# Substitutions in a minibinder against a C-deglycosylation enzyme beta subunit

The target is the beta subunit of a bacterial C-deglycosylation enzyme.

Target sequence: MLEEQLIQAAGFRNVGDDAGAPTGFQLRIRSPYYRGLWGSLIDKPTVTVDGEVFDGAGIRWTLPTGDYSFAELQASVDARWPMDAPAVLTVPRAGGLAPGIHDVTLELRLRMSYIPEELQPSIWTTTRKAVIVK

Starting binder sequence: QSLEEVKEELEKLVDEMIEIVKKSGSLEEFKEVFDKLQDIVDRYYAKLSKLNRGVNLTWKGLVSGRLPPVQILRDLKKAIKSVQ

Backbone model:
Amino acid sequence: MLEEQLIQAAGFRNVGDDAGAPTGFQLRIRSPYYRGLWGSLIDKPTVTVDGEVFDGAGIRWTLPTGDYSFAELQASVDARWPMDAPAVLTVPRAGGLAPGIHDVTLELRLRMSYIPEELQPSIWTTTRKAVIVK
Amino acid sequence: QSLEEVKEELEKLVDEMIEIVKKSGSLEEFKEVFDKLQDIVDRYYAKLSKLNRGVNLTWKGLVSGRLPPVQILRDLKKAIKSVQ
Repeated sequence: MLEEQLIQAAGFRNVGDDAGAPTGFQLRIRSPYYRGLWGSLIDKPTVTVDGEVFDGAGIRWTLPTGDYSFAELQASVDARWPMDAPAVLTVPRAGGLAPGIHDVTLELRLRMSYIPEELQPSIWTTTRKAVIVK
Repeated sequence: QSLEEVKEELEKLVDEMIEIVKKSGSLEEFKEVFDKLQDIVDRYYAKLSKLNRGVNLTWKGLVSGRLPPVQILRDLKKAIKSVQ
């Protein structure tokens, strides 16, 4: 099957707004798997913005089923990432991202049914330009 | 749902698959039961990931149009019983 862009243009934004500086940023990502995935099958992702690498252990996942730290996601028996709803990844970064265009890369590491264990996790890498607006 | 309840359901599904193989049932009949087991193992991956080898051995023949040997299913059941 052809790989599709997993990172949505919508929802790429700074978060944690009060009267001060943002505490991180968010991106919305689509599941690459038609049937959706249990959260337990998601290994640690990597997000890279303009060459700055953000390790997945610190990234929070918001799914239709709830909001999870990465550790909570992996341990969950109820977290579900369906095909028809994006996951929202919240990436901690003091001050968030500067307004403007960024190069955003997502590396997902997924365990998928009917793939031999020695070939897991399956790796999905996608890159796009996305815009932060103040 | 406790781990023991999950293990009991998995063992029941394996027993169903064993019966399908013994009666020379269809691949479709077998796959219907196997998919339920696969979903449980996926859902509870944090505790059940050690079952992946046996699960992979079970579905491997289905790609080639064959039911697995009963011994593969017996080994899977044994692995399920040993999950802590």

All structures and binding outcomes described here are computed predictions, and none has been tested by experiment.

1. The starting design, which serves as the first reference, receives Q to I at position 38 and D to T at position 42. Binder Q38 rests against target S113, while D42 touches target L41 and hydrogen-bonds to S113 and, through its backbone, S40. Given these substitutions, the binder is predicted to bind worse. The variant cannot be placed reliably on the target. Both new side chains are beta-branched and may suit the binder's second helix poorly.

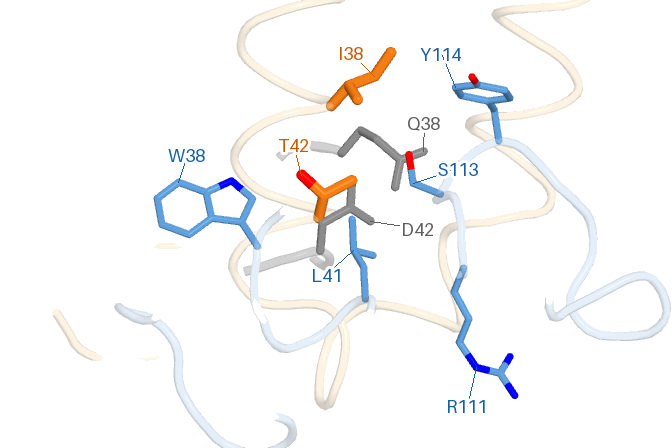
D to T at position 42 and Q to I at position 38, with old side chains gray, new ones orange, and target residues, including L41 and S113, blue. Here and below, any dashes link polar atoms that lie close in one sampled model; the text follows the consensus of the predictions, so the two can differ.

2. The substitutions are D to N at position 42 and R to T at position 43. Besides the contacts of binder D42, this involves R43, which lies against target W38 and V77, forms a salt bridge with D78, and hydrogen-bonds to the V77 backbone and, through its own backbone, S40. With both in place, the binder is predicted to underperform the reference. Its position is uncertain. Losing arginine's charge and reach is a plausible cause, though neither change is isolated.

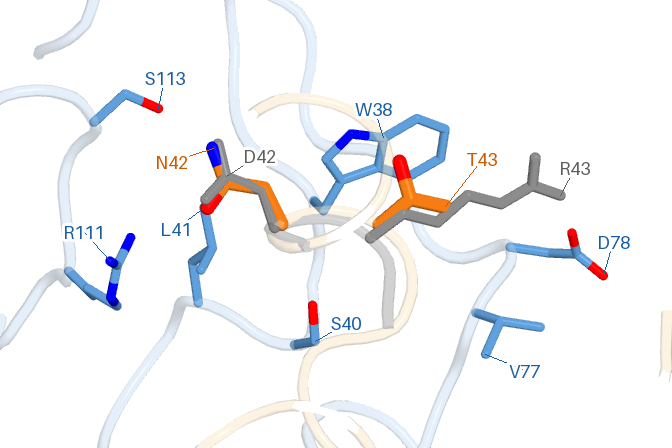
R to T at position 43 and D to N at position 42, overlaid on the reference pose near target W38, D78 and S113.

3. This step combines D to Y at position 35, Q to K at position 38 and A to V at position 46. Binder D35 hydrogen-bonds to target Y114, Q38 meets target S113, and A46 grazes target S40, Q74 and A75. So modified, the binder falls in predicted affinity. No dependable arrangement emerges, so contacts cannot show which change is responsible.

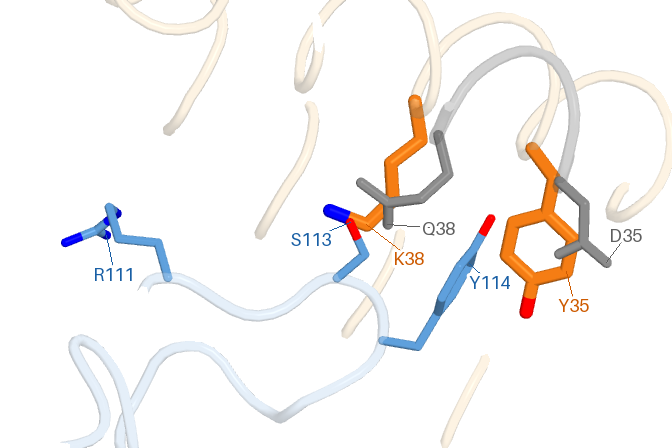
Q to K at position 38 and D to Y at position 35, with target R111, S113 and Y114.

4. The binder receives D to E at position 39, R to E at position 43 and Y to E at position 45. Its D39 touches and hydrogen-bonds to target W38, R43 pairs with target D78, and Y45 lies across target S40, L41 and R111. These substitutions are expected to lower affinity. The new contacts are unresolved, but glutamate at position 43 may repel target D78, and the ring at position 45 is also gone.

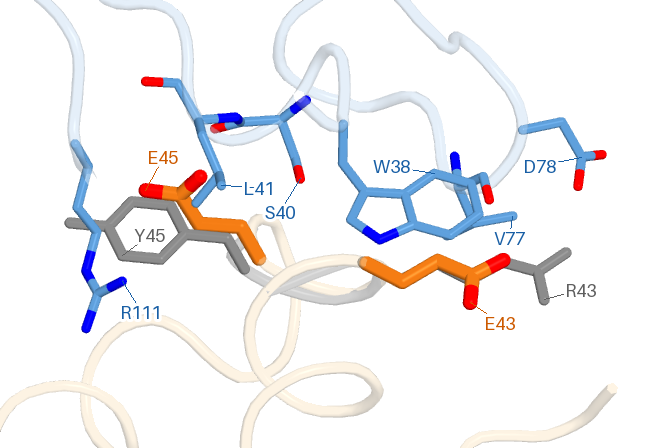
R to E at position 43 and Y to E at position 45, overlaid on the reference pose near target L41, D78 and R111.

5. R to N at position 43 is made alone, replacing the side chain that spans target W38, V77 and D78. If the binder is given this substitution, it is expected to bind worse. No clear binding mode is found. Asparagine can form hydrogen bonds, but it is neutral and probably too short to cover the same surface.

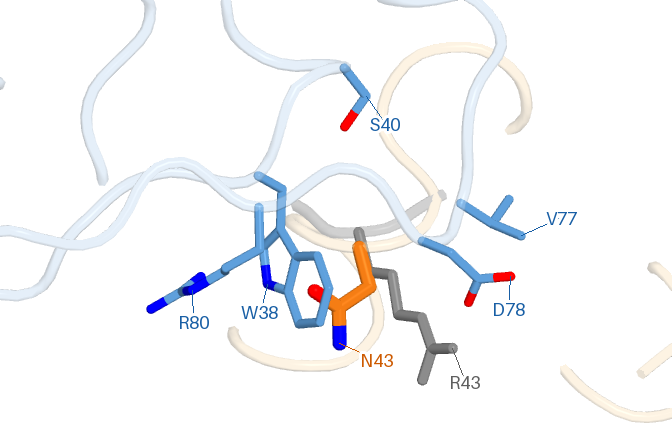
R to N at position 43, overlaid on the reference pose near target W38, V77 and D78.

6. This step makes K to M at position 31, R to I at position 43 and Y to F at position 44. Binder K31 brushes target Y114, R43 engages target W38, V77 and D78, and Y44 also leans on V77. With these in place, the binder is expected to underperform the reference. Its placement is unreliable. Isoleucine offers nonpolar surface but no salt bridge, which may contribute to the loss.

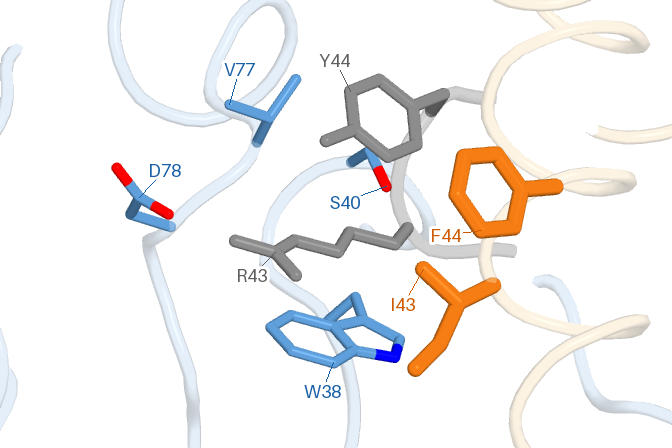
R to I at position 43 and Y to F at position 44, overlaid on the reference pose near target W38, V77 and D78.

7. The substitutions are D to T at position 42, which contacts target S40, L41 and S113, and R to K at position 43, the partner of target D78. Through these changes, modelled affinity falls. The bound geometry is uncertain. Lysine keeps the charge but lacks arginine's flat, hydrogen-bonding guanidinium group; that may matter, although the threonine could equally be responsible.

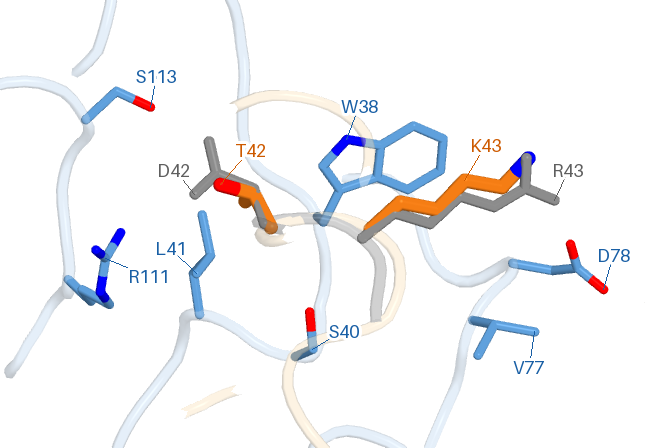
R to K at position 43 and D to T at position 42, overlaid on the reference pose near target W38, D78 and S113.

8. R to W at position 43 exchanges the arginine beside target W38, V77 and D78 for a large aromatic residue. The substitution is expected to lower affinity. No trustworthy pose results. Taken with step 5, this suggests that neither bulk nor polarity alone replaces arginine's combination of reach, packing and positive charge.

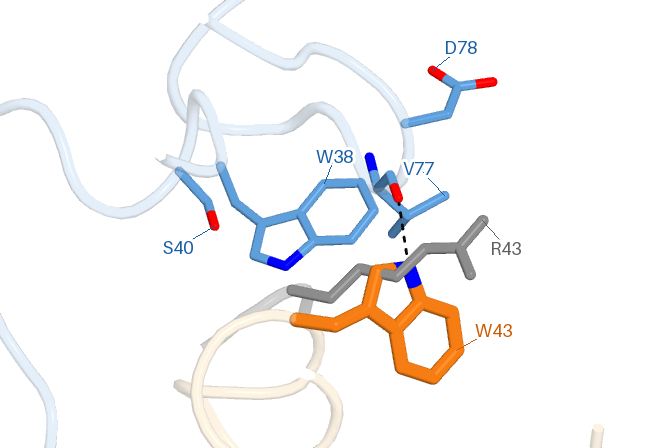
R to W at position 43, with target W38, S40, V77 and D78.

9. The binder receives N to S at position 52 and S to A at position 82. Its N52 lightly contacts target R111 and E117, while S82, in the third helix, has no persistent target contact. Given this pair, the binder is predicted to bind far better, and the variant becomes the reference. Binder S52 skims target S113, I115, E117 and Q120, and the pose shifts. Binder V41 and Y45 now press against target S113, and D42 hydrogen-bonds to its backbone. Binder F34 and D35 release target Y114, and Q38 loses its packing against S113. The smaller serine may let the helix settle differently on this target loop, but neither substitution is tested alone.

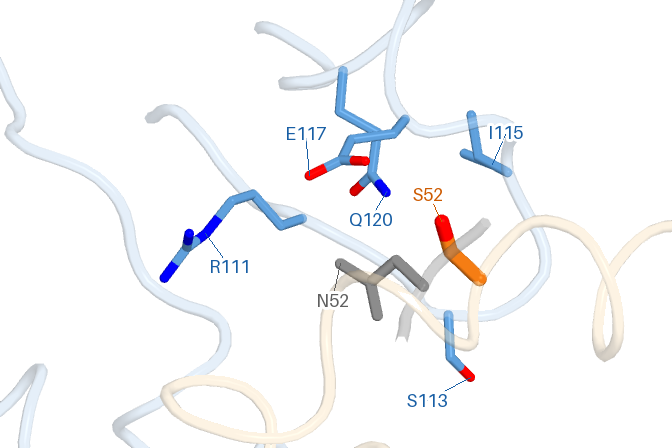
N to S at position 52, with target R111, S113, I115, E117 and Q120.

10. This step makes Y to F at position 45 and N to L at position 56. Binder Y45 lies against target S40, L41, R111 and S113 and hydrogen-bonds to Q120. Binder N56 touches target Y114 and P116 and hydrogen-bonds to the Y114 backbone. With both substitutions, the binder is predicted to fall far short of the reference. The new residues keep the packing but lose those hydrogen bonds. Binder D42 also loses its bond to the target S113 backbone, while Q38 gains one to S113. Packing alone appears insufficient at one or both positions.

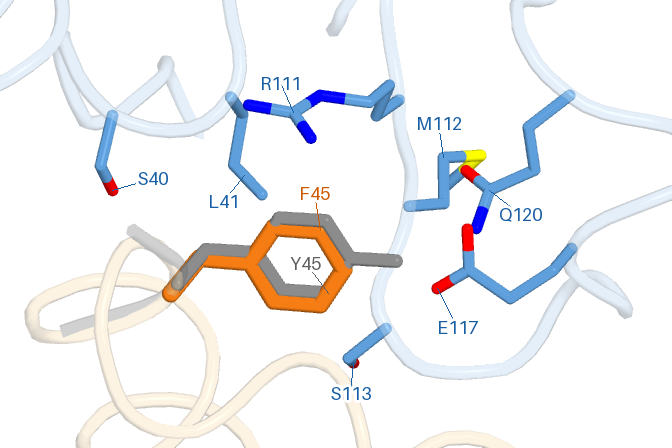
Y to F at position 45, with target S40, L41, R111, S113 and Q120.

11. D to A at position 42 removes a carboxylate that hydrogen-bonds to the side chain and backbone of target S113. So modified, the binder holds steady in predicted affinity, and the reference is retained. A42 still touches target L41 and keeps the backbone bond to S40. The backbone of binder Q38 gains a bond to target S113, while binder V55 loses contact with that serine. The carboxylate therefore seems dispensable.

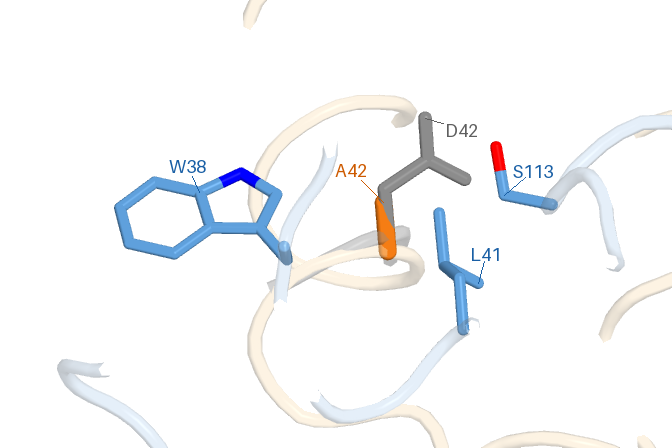
D to A at position 42, with target W38, L41 and S113.

12. D to E at position 39 lengthens a side chain that rests on and hydrogen-bonds to target W38. The substitution is expected to lower affinity. E39 makes the same interactions, so the contacts do not explain the result. The longer, more flexible side chain may be costlier to hold in place.

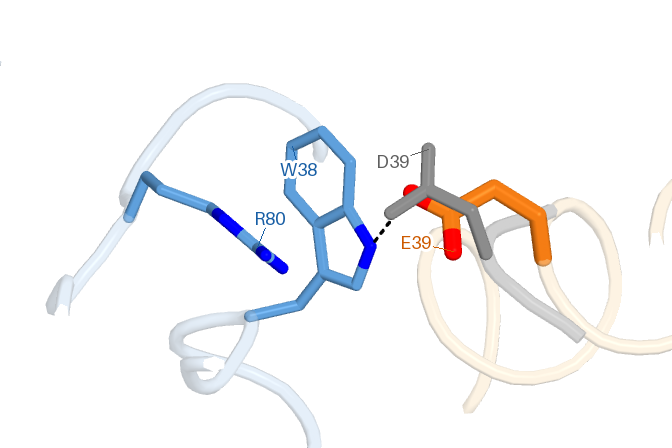
D to E at position 39, with target W38 and R80.

13. The substitutions are Q to D at position 38, D to A at position 42 and R to Y at position 53. Binder Q38 only grazes target S113 and Y114, D42 contacts target S40, L41 and S113, and R53 has no stable partner on the target. If given all three, the binder is expected to bind better, and this variant becomes the reference. Binder D38 hydrogen-bonds to target S113, A42 keeps the S40 and L41 contacts, and V55 leaves S113. Since A42 alone is neutral and Y53 makes no lasting contact, D38 plausibly helps by taking over the bond to S113, although its effect is not isolated.

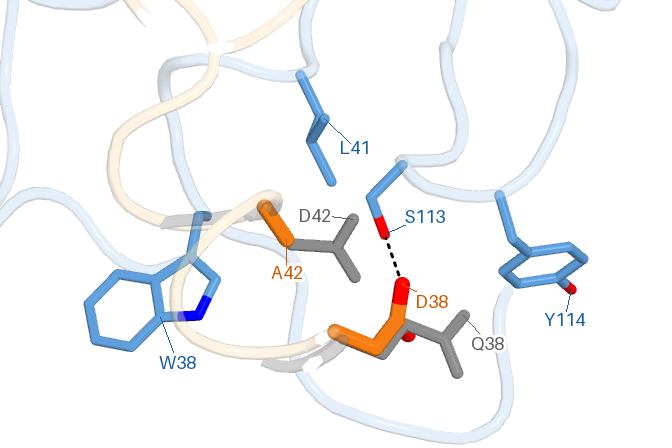
D to A at position 42 and Q to D at position 38, with target W38, L41, S113 and Y114.

14. The binder receives Y to E at position 45 and W to Y at position 59. Its Y45 covers target S40, L41, R111 and S113 and bonds to Q120, while W59 sits against target Y114. With these in place, the binder is predicted to underperform the reference by a wide margin. It cannot be positioned with confidence. Reduced aromatic surface is a likely cause, consistent with step 4, but either position could account for it.

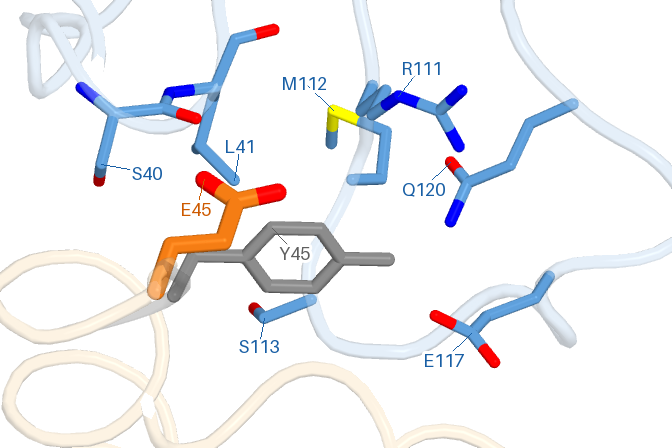
Y to E at position 45, overlaid on the reference pose near target L41, R111, S113 and Q120.

15. F to Y at position 34 adds a hydroxyl to a residue that has no regular target contact in the reference. With this modification, computed affinity stays about level, and the substitution is not carried forward. Y34 just reaches target Y114, probably too lightly to contribute.

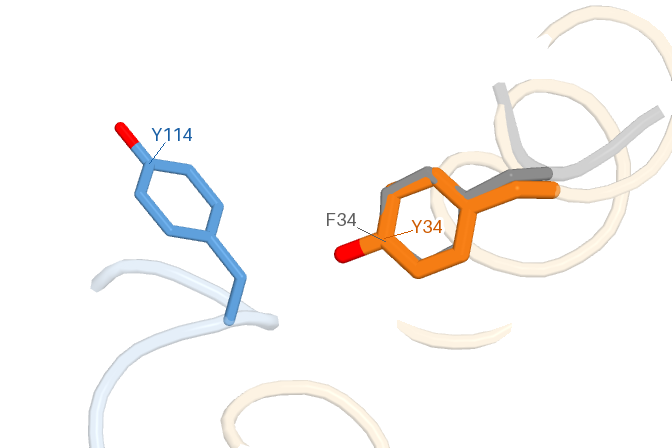
F to Y at position 34, with target Y114.

16. This step makes A to G at position 42 and V to E at position 55. Binder A42 touches target L41 and bonds through its backbone to S40, and V55 rests on target Y114. The pair is expected to lower affinity. G42 keeps the backbone bond but loses L41, while E55 lies against target P116, close to the like charge of target E118. Binder D38, V41 and Y45 lose interactions with target S113, although new hydrogen bonds join binder D39, Y45 and L51 to target W38, R111 and S113, respectively. Lost packing, glycine's flexibility and charge repulsion may each contribute.

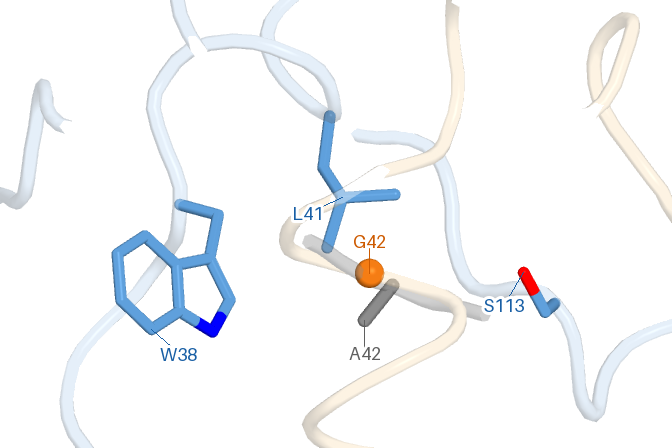
A to G at position 42, with target W38, L41 and S113.

17. The substitutions are R to K at position 43, Y to T at position 44 and N to Q at position 56. Binder R43 engages target W38, S40, V77 and D78, Y44 touches V77, and N56 meets target P116 and the Y114 backbone. Given these changes, the binder is predicted to bind far worse. No reliable complex is obtained. Altering both residues that meet target V77 may undo that patch, though the individual effects cannot be separated.

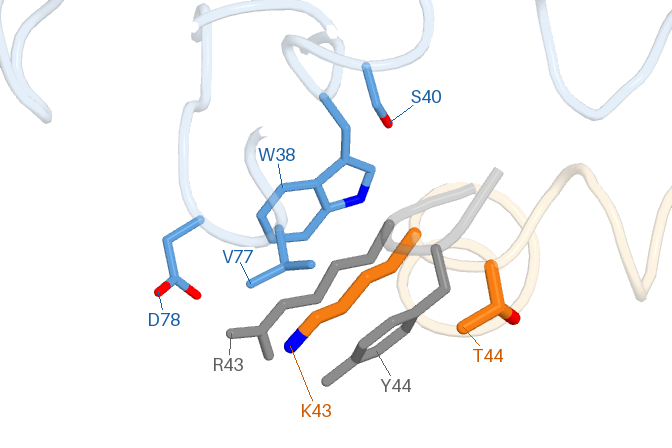
R to K at position 43 and Y to T at position 44, with target W38, S40, V77 and D78.

18. T to V at position 58 swaps a hydroxyl for a methyl group at a site with no sustained target contact. With it in place, the binder is predicted to outperform the reference and replaces it. V58 has no sustained contact either, so the interface offers no direct explanation. Valine may improve packing within the binder beside its W59.

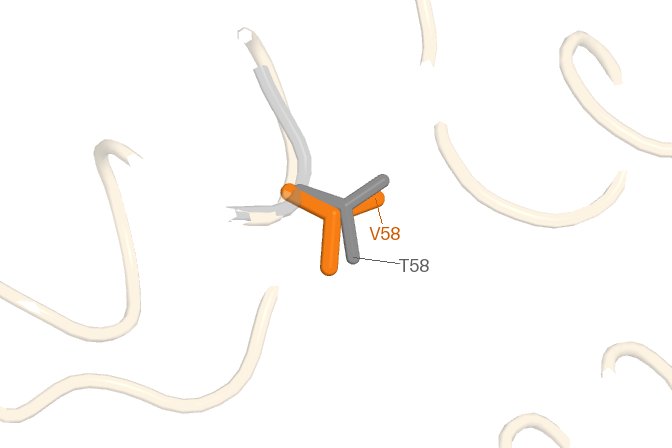
T to V at position 58, with no target residue near enough to be drawn.

19. N to S at position 56 shortens a residue that touches target P116 and hydrogen-bonds to the Y114 backbone. After this change, predicted affinity holds steady, and the reference keeps N56. S56 retains the P116 contact without the hydrogen bond, which thus appears to add little. The large loss in step 10 may therefore owe more to the missing Y45 hydroxyl, or to a poor fit of leucine at position 56.

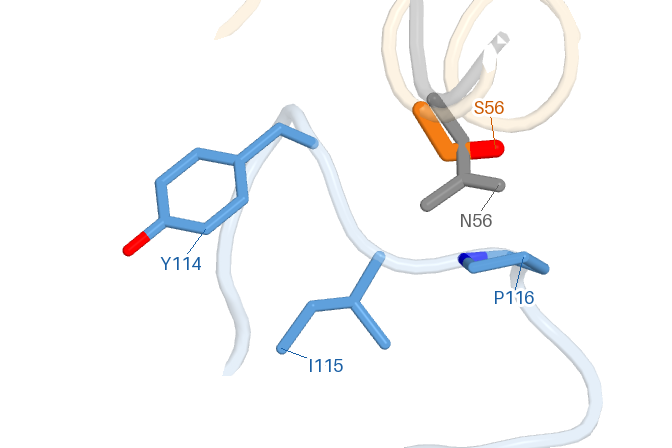
N to S at position 56, with target Y114, I115 and P116.

The best design overall is the one from step 18. It carries Q to D at position 38, D to A at position 42, N to S at position 52, R to Y at position 53, T to V at position 58 and S to A at position 82. Its interface is modelled with confidence, and it is predicted to bind far better than the starting design.

Final binder sequence: QSLEEVKEELEKLVDEMIEIVKKSGSLEEFKEVFDKLDDIVARYYAKLSKLSYGVNLVWKGLVSGRLPPVQILRDLKKAIKAVQ

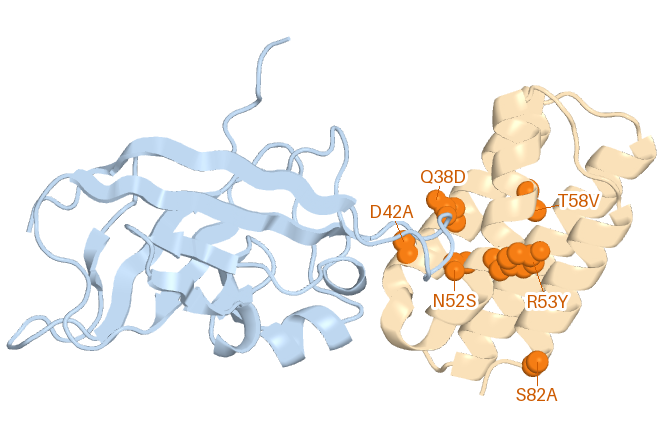
The whole final complex, with the target pale blue, the binder pale orange and side chains that differ from the start as orange spheres.

The predictions favor a binder whose second helix spans the target's W38 to L41 segment, its V77 and D78 patch, and its loop from S113 to Q120. Arginine is preferred at binder position 43, where it combines packing with a salt bridge to target D78; every variant replacing it fares worse. Aspartate is preferred to glutamate at position 39, against target W38. Tyrosine appears best at position 45, with its ring on target S40, L41 and S113 and its hydroxyl bonded to Q120, although it is never varied alone. Alanine suffices at position 42 against target L41, alongside an aspartate at position 38 that bonds to target S113.

Around these, binder V41 meets target S113, Y44 covers target V77, V55 and W59 provide nonpolar surface for target Y114, and S49 bonds to target E117. Position 56 accepts asparagine or serine beside target P116. The predictions also favor serine at position 52 together with alanine at 82, and valine at 58, despite little or no direct contact. They disfavor replacing R43 or lengthening D39 and, on the weaker evidence of combined substitutions, glycine or threonine at position 42, loss of the ring or hydroxyl at 45, and a negative charge at 55 near target E118.